The binder covers a largely helical surface of an Asp23/Gls24 family envelope stress response protein from a Chloroflexota bacterium. Phenylalanines and methionines form an oily patch there, bordered by arginines and a few acidic side chains.

Target sequence: MNESQTIEVQTEFDVFMARMQVRKLARAVGFDITNQARIALATSSLARALRLGETYHGYVNIDCLGDGSRSGMRVACKAIQVNDFEVGARTFTDVKWLVDELTIEELPTNDLQVTVVKRIA

Starting design, a 71-residue minibinder: SKTMRISYTAEKDGRTLDVTFDIDEDASTEEILRAFDSIAAARQPFLGDDDDDEELIEQAADFLAERAARR

At the outset, the binder's two helices rest on the target's Phe13, Phe16, Met17 and Met20. The first helix also meets target Arg19 and Arg48, and the connecting loop passes target Arg23. All structures and outcomes here are computed predictions, untested by experiment. Each step makes one or two swaps in the parent, the best binder design so far, and only an improvement replaces that parent.

Problem 1. Do Phe36Gly and Gly48Ala together weaken or strengthen the binder's predicted grip on the target?

Solution. They weaken it. In the parent, Phe36 of the first helix lies against target Phe16, while the loop's Gly48 only grazes target Arg27 and Ile33. The variant has no reliable placement on the target. Glycine removes an aromatic ring and tends to destabilize helices, making it the likelier cause, though the swaps are not tested separately.

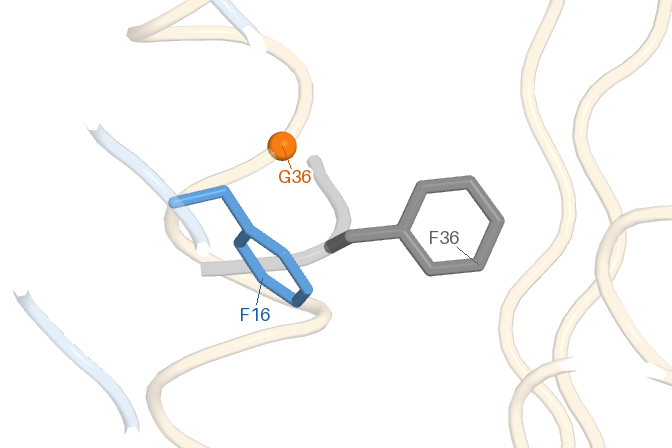
Phe36Gly overlaid on the parent's pose near target Phe16, with the old side chain in gray, the new residue in orange and the target in blue. Only one of the repeated predictions is pictured each time, with dashes for its possible hydrogen bonds; the description keeps to bonds found in a majority of the models.

Problem 2. Is the Arg34Tyr variant expected to bind the target worse?

Solution. No, about equally. Arg34, on the binder's first helix, touches target Arg48 despite their shared positive charge. Tyrosine keeps the contact without the repulsion, and binder Ile57 picks up target Phe16. These apparent gains bring no clear benefit, so the parent keeps its arginine.

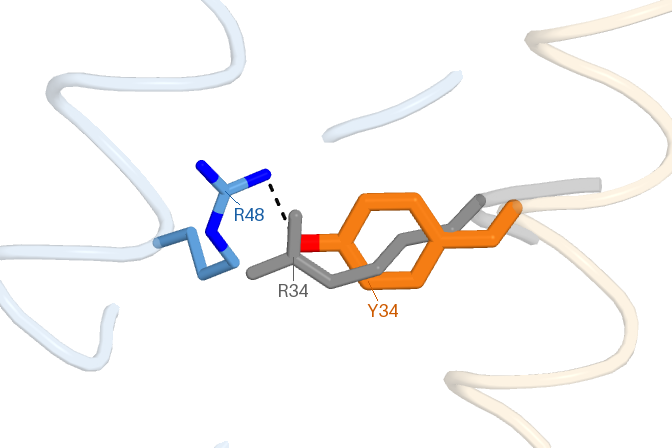
Arg34Tyr beside target Arg48.

Problem 3. Relative to the parent, is the variant with Glu30Leu and Ile57Asp predicted to be a tighter or a looser binder?

Solution. Looser. Glu30 in the first helix touches target Arg48 and sits near the like charges of target Glu12 and Glu54. Ile57 in the second helix rests on target Met17 and Met20. The variant's position is uncertain, but burying aspartate against methionines probably costs more than any relief from repulsion that leucine offers.

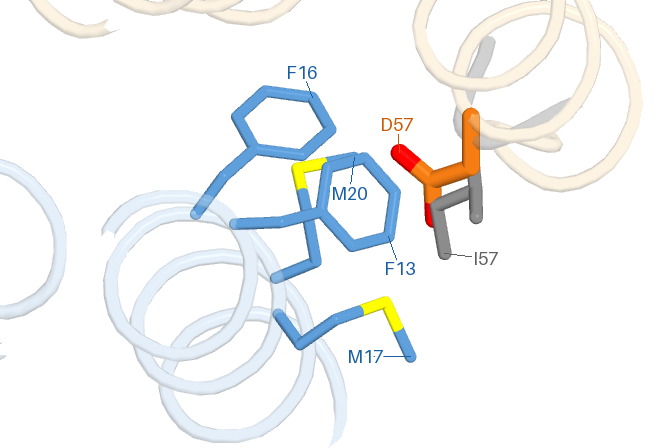
Ile57Asp overlaid on the parent's pose, with target Phe13, Phe16, Met17 and Met20.

Problem 4. Does pairing Phe36Leu with Asp37Asn improve predicted binding, or is it a liability?

Solution. It's a liability. These neighbors in the first helix do different jobs: Phe36 contacts target Phe16, and Asp37 forms salt bridges with target Arg19 and Arg48. No dependable arrangement emerges for the variant. Leucine has no flat ring and asparagine has no charge, and either loss could be responsible.

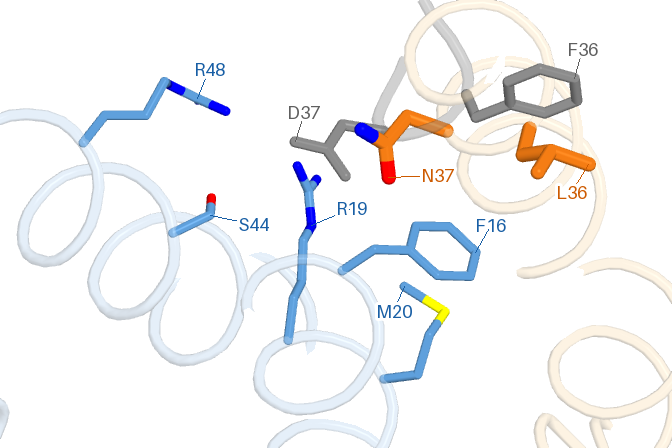
Phe36Leu and Asp37Asn with target Phe16, Arg19 and Arg48.

Problem 5. Do Gln44His and Ala61Arg weaken or strengthen the modelled grip?

Solution. They strengthen it greatly, and both enter the parent. Late in the first helix, Gln44 touches target Arg23 and hydrogen bonds to target Gln36 and the backbone of target Ile33. Histidine gives up Ile33 but lies against both Arg23 and Gln36, hydrogen bonding to each. In the second helix, Arg61 touches target Phe13 as alanine does. A polar ring may suit the first site, and arginine's long stem may cover the phenylalanine better, but the credit cannot be divided.

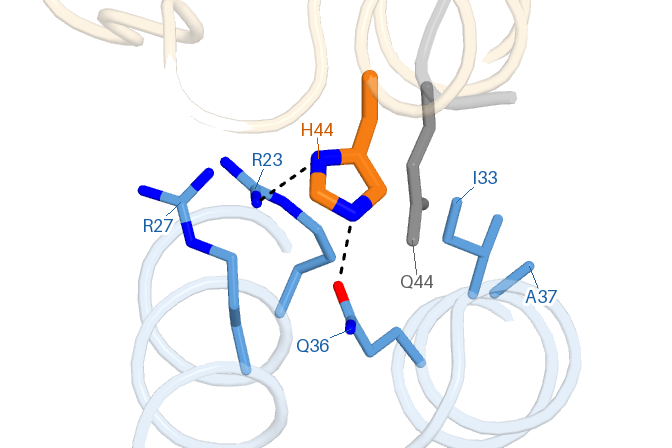
Gln44His among target Arg23, Arg27, Ile33 and Gln36.

Problem 6. Is the variant carrying Thr29Lys and Asp51Lys predicted to bind worse?

Solution. Yes, far worse. Thr29 in the first helix touches target Glu12, and Asp51 in the loop forms a salt bridge with target Arg23. The variant cannot be placed with confidence. Lys29 might in principle pair with the glutamate, but Lys51 brings positive charge toward the target's arginines, a plausible source of the loss.

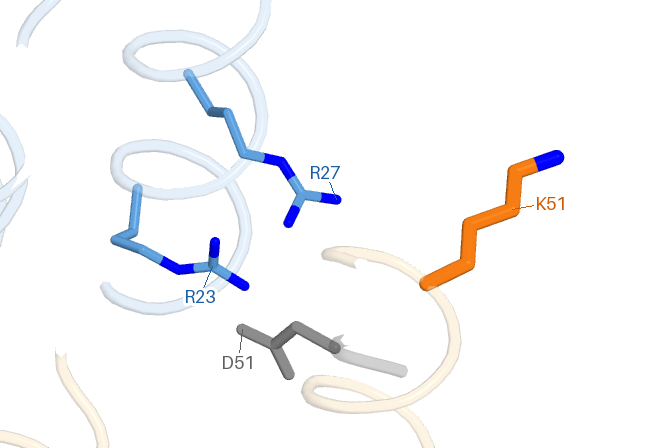
Asp51Lys overlaid on the parent's pose, with target Arg23 and Arg27.

Problem 7. Compared with the parent, do Leu33Lys and Ile57Gln give tighter or looser computed binding?

Solution. Much looser. From the first helix, binder Leu33 contacts target Glu12, Phe13 and Phe16, while binder Ile57 covers target Phe13, Met17 and Met20. With both made polar, no trustworthy fit remains. Lysine and glutamine favor contact with water, so they probably make poor covers for this oily patch.

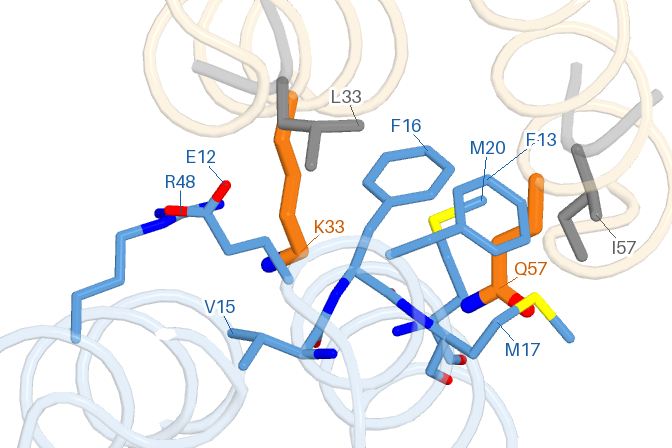
Leu33Lys and Ile57Gln overlaid on the parent's pose, with target Glu12, Phe13, Phe16, Met17 and Met20.

Problem 8. Does Pro45Arg improve predicted binding, or is it a liability?

Solution. It improves it, and the swap is carried forward. Pro45, toward the end of the first helix, leans on target Ile33, whereas arginine finds no lasting partner. Nearby, binder His44 gains contact with target Ile33 and binder Asp49 with target Arg27. Against that, binder Gly48 loses a backbone hydrogen bond with Arg27, and binder Arg43 nears the like charge of target Arg23. The benefit seems indirect: removing a rigid proline may let the helix end and loop settle differently.

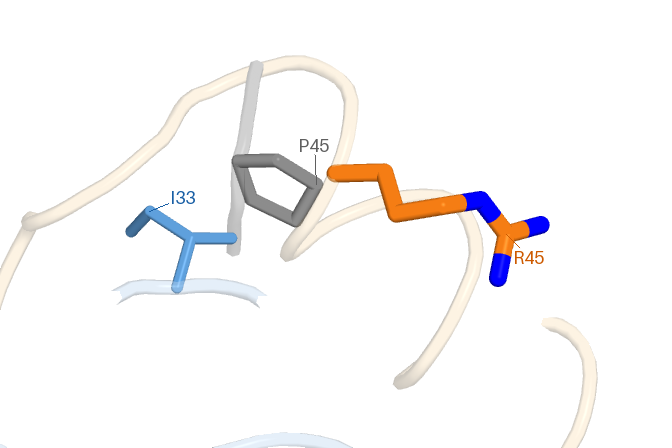
Pro45Arg beside target Ile33.

Problem 9. Would Phe36Tyr with Arg61Asp weaken or strengthen the predicted grip?

Solution. They weaken it sharply. Binder Tyr36 still meets target Phe16, binder Asp61 still meets target Phe13, and binder Glu30 adds a backbone hydrogen bond with target Glu12. The contacts alone therefore do not explain the drop. One possibility is the cost of stripping water from a hydroxyl or a carboxylate beside the aromatic rings.

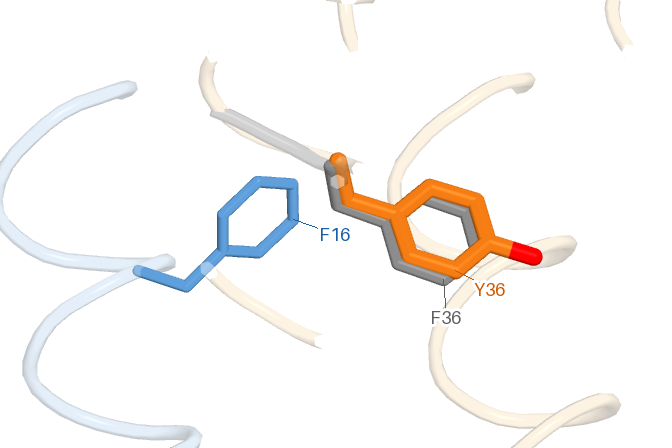
Phe36Tyr beside target Phe16.

Problem 10. Is the variant with Ala41Val and Ile57Val expected to bind worse?

Solution. Yes, much worse. Position 41 in the first helix only brushes target Arg19 with either side chain. Binder Ile57 touches target Met17 and Met20, while valine keeps Met17, gains target Phe13 and Phe16, and loses Met20. Being a carbon shorter, valine may fill the site less well. Valine is also a poorer helix former than alanine, so position 41 could contribute.

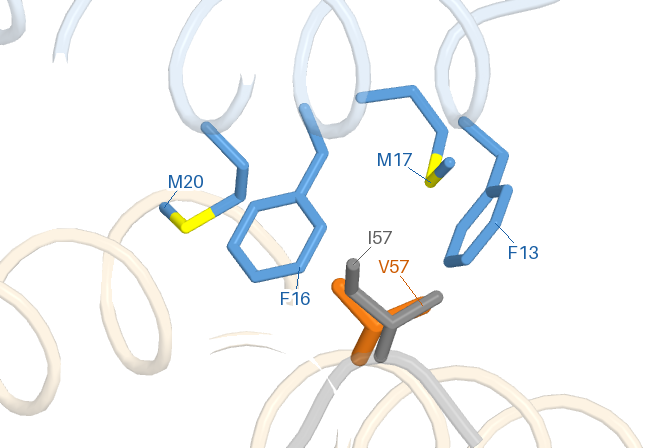
Ile57Val with target Phe13, Phe16, Met17 and Met20.

Problem 11. Relative to the parent, is the variant with Asp37Glu and Asp51Glu modelled as a tighter or a looser binder?

Solution. Tighter, and it becomes the parent. Each swap preserves the charge and adds a methylene. Binder Glu37 retains the salt bridges with target Arg19 and Arg48 and now touches target Phe16. In the loop, Asp51 only skims target Arg27, whereas Glu51 makes a backbone hydrogen bond with target Arg23, as binder Asp49 now does too. Binder Ile57 gains Phe16, though binder His44 lets go of target Gln36. Extra reach plausibly helps, at one position or both.

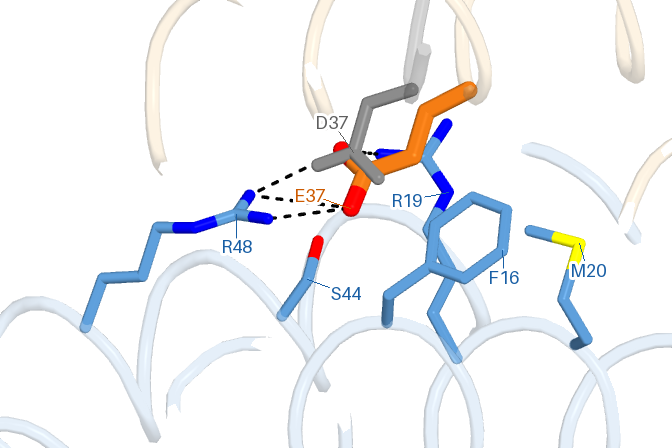
Asp37Glu with target Phe16, Arg19 and Arg48.

Problem 12. Does Leu33Lys alone improve computed binding, or is it a liability?

Solution. It's a severe liability. Binder Leu33 nestles against target Glu12, Phe13 and Phe16, and the lysine variant finds no convincing position. Unlike step 7, this step isolates the swap. Any attraction to Glu12 apparently fails to repay the cost of putting a charge against the phenylalanines.

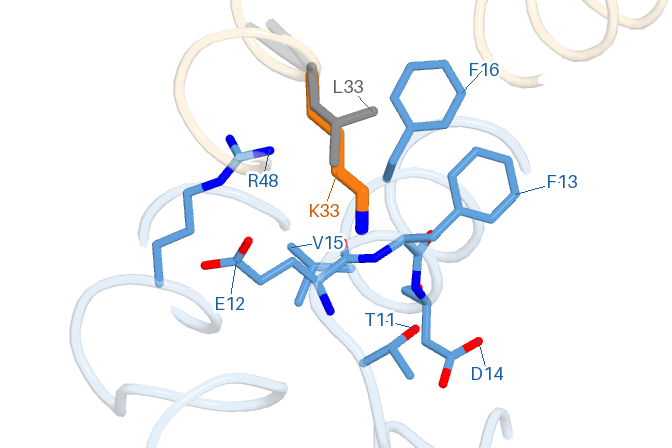
Leu33Lys overlaid on the parent's pose, with target Glu12, Phe13 and Phe16.

Problem 13. Do Asp49Glu and Ile57Val weaken or strengthen the binder's predicted hold?

Solution. They weaken it. The loop's Asp49 has a salt bridge with target Arg27, a hydrogen bond to target Gln36, backbone hydrogen bonds with target Arg23 and Arg27, and contact with target Ile33. Glutamate keeps only a glancing touch on Arg27. Binder Val57 meanwhile loses target Phe13 and Met20, so both swaps may matter. The loop's network seems to fit the shorter acid, a caution against generalizing from step 11.

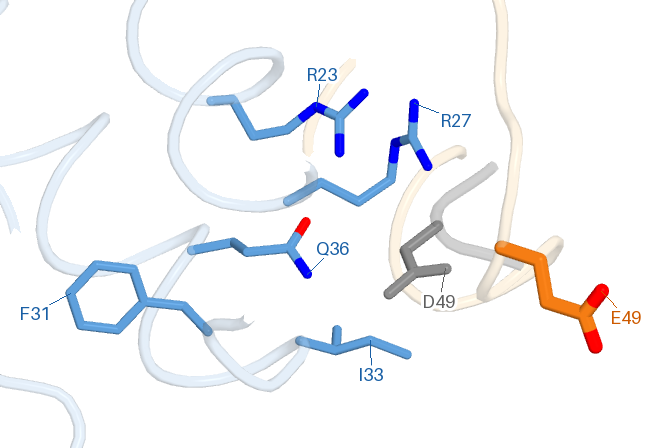
Asp49Glu among target Arg23, Arg27, Phe31, Ile33 and Gln36.

Problem 14. Is the variant with Ala40Glu and Arg45Leu predicted to bind worse?

Solution. Yes, worse. Ala40 in the first helix sits on target Met20. Glutamate keeps that contact and adds salt bridges with target Arg19 and Arg23, while binder Leu45 settles on target Ile33, which Arg45 hardly reaches. However, binder Glu37 loses its bridge to Arg19, and binder Asp49 loses its backbone hydrogen bonds with target Arg23 and Arg27. The new acid may be competing for arginines that already have partners.

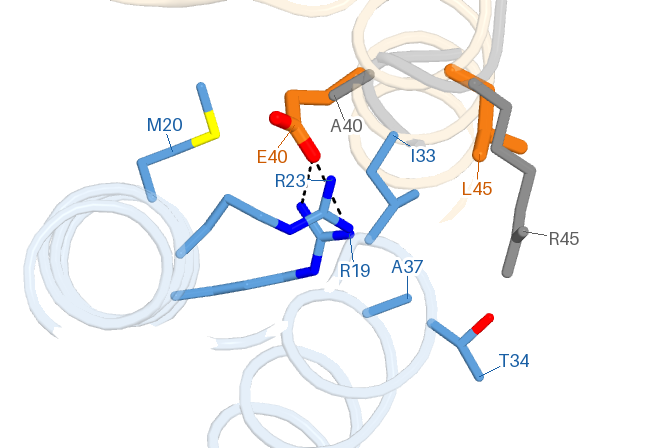
Ala40Glu and Arg45Leu with target Arg19, Met20, Arg23 and Ile33.

Problem 15. Next to the parent, is the Glu37Gln variant expected to bind more tightly or more loosely?

Solution. Far more loosely. Glutamine still lies against target Phe16 and Arg19 and hydrogen bonds to the latter, but this position's salt bridges with target Arg19 and Arg48 vanish. Binder Glu30 pairs with Arg48 instead, while binder Asp49 loses its bridge to target Arg27 and its backbone bond with target Arg23. Since glutamine has nearly the shape of glutamate, this lone swap points strongly to the negative charge.

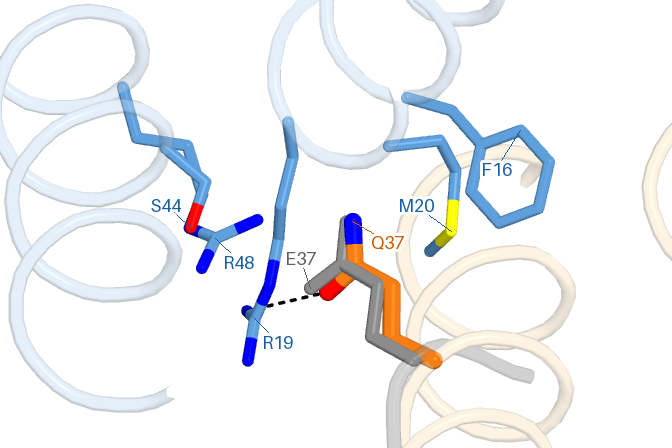
Glu37Gln with target Phe16, Arg19 and Arg48.

Problem 16. Does combining Leu33Tyr with Ile57Val improve modelled binding, or is it a liability?

Solution. It's a large liability. Binder Tyr33 touches target Glu12, Phe13 and Phe16, just as leucine does, while binder Val57 keeps target Phe13, Phe16 and Met17 but loses Met20. Having the same neighbors need not mean fitting equally well, so the bulkier, more polar tyrosine may add to the cost of the shorter valine.

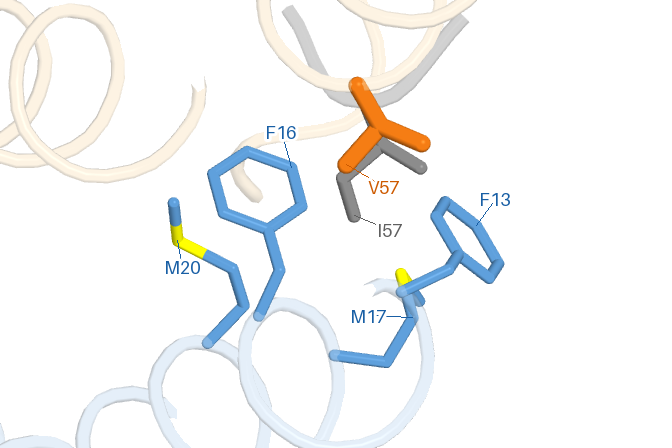
Ile57Val facing target Phe13, Phe16, Met17 and Met20.

Problem 17. Do Ala40Met and Ala60Leu weaken or strengthen the computed grip?

Solution. They weaken it greatly. Binder Ala40 touches target Met20, and Ala60 in the second helix touches target Phe16. How the variant would sit is unclear. Where a mere methyl group already reaches the target, there is probably little spare room, so either larger side chain could prop the surfaces apart.

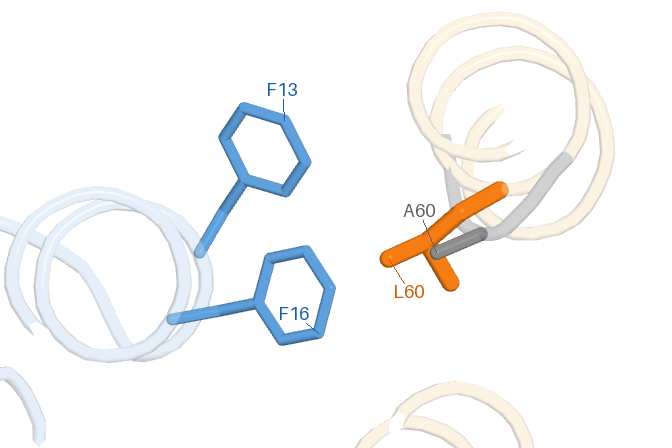
Ala60Leu beside target Phe13 and Phe16.

Problem 18. Is the variant with Ala40Val and Arg45Ile expected to bind worse?

Solution. No, about equally, and the parent stays. Binder Val40 keeps the contact with target Met20, and binder Ile45, like arginine, scarcely reaches target Ile33. Binder Glu51 loses its backbone hydrogen bond with target Arg23 at no evident cost. Position 40 seems to tolerate modest growth, and the result fits the idea that step 8 owes more to removing proline than to adding arginine.

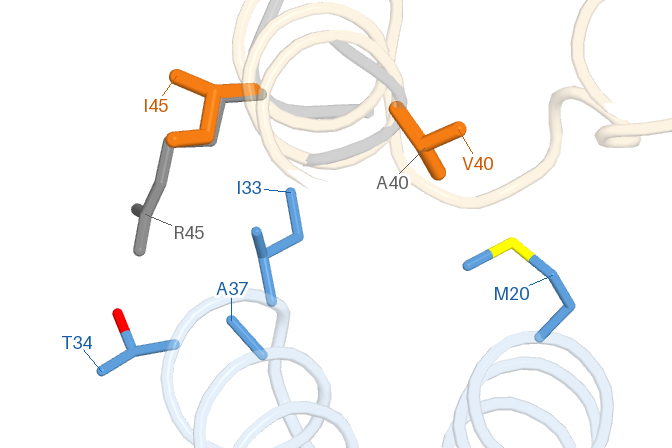
Ala40Val and Arg45Ile with target Met20, Ile33, Thr34 and Ala37.

Problem 19. Relative to the parent, do Leu33Met and Ile57Val make predicted binding tighter or looser?

Solution. Looser. Binder Met33 preserves leucine's contacts with target Glu12, Phe13 and Phe16. This time binder Val57 holds target Met17 and Met20 but loses both phenylalanines, again suggesting that valine cannot span the patch. Binder His44 regains its hydrogen bond to target Gln36, while binder Asp49 loses its bridge to target Arg27 and its backbone bond with target Arg23. Methionine's own effect remains unresolved.

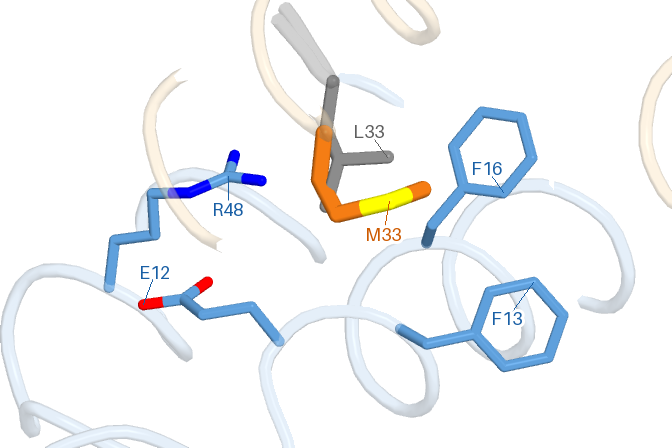
Leu33Met with target Glu12, Phe13, Phe16 and Arg48.

The best design overall comes from step 11. It carries Asp37Glu, Gln44His, Pro45Arg, Asp51Glu and Ala61Arg, has a confidently modelled interface, and is predicted to bind far better than the starting design.

Final sequence: SKTMRISYTAEKDGRTLDVTFDIDEDASTEEILRAFESIAAARHRFLGDDEDDEELIEQARDFLAERAARR

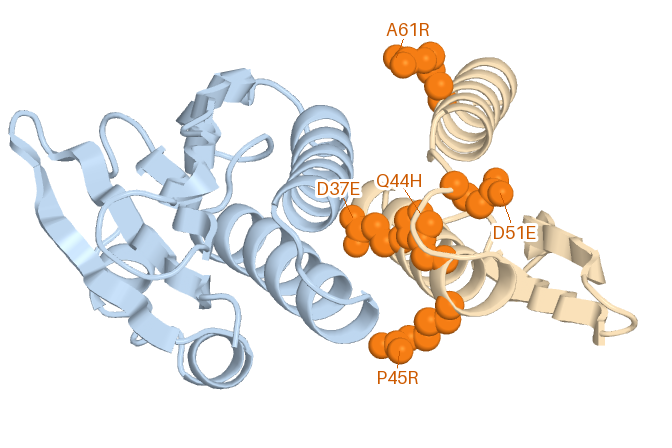
The final complex, with the target in pale blue, the binder in pale orange and the side chains that differ from the start as orange spheres.

The predictions favor a close hydrophobic fit over target Phe13, Phe16, Met17 and Met20, supplied by binder Leu33, Phe36 and Ile57, with small residues at positions 40 and 60. Among these, only position 33 is tested alone, although every variant that replaces Phe36 or Ile57 fares worse.

Along the target's arginines, they favor well-placed acids on the binder: glutamate at 37 between target Arg19 and Arg48, aspartate at 49 by target Arg27, and an acidic loop near target Arg23. They also favor binder His44 and Arg61 as a pair, and a replacement for proline at 45.

They argue against burying charge in the oily patch, shortening the side chains that cover it, adding much bulk at binder positions 40 and 60, neutralizing position 37, or adding salt bridges at the expense of existing ones.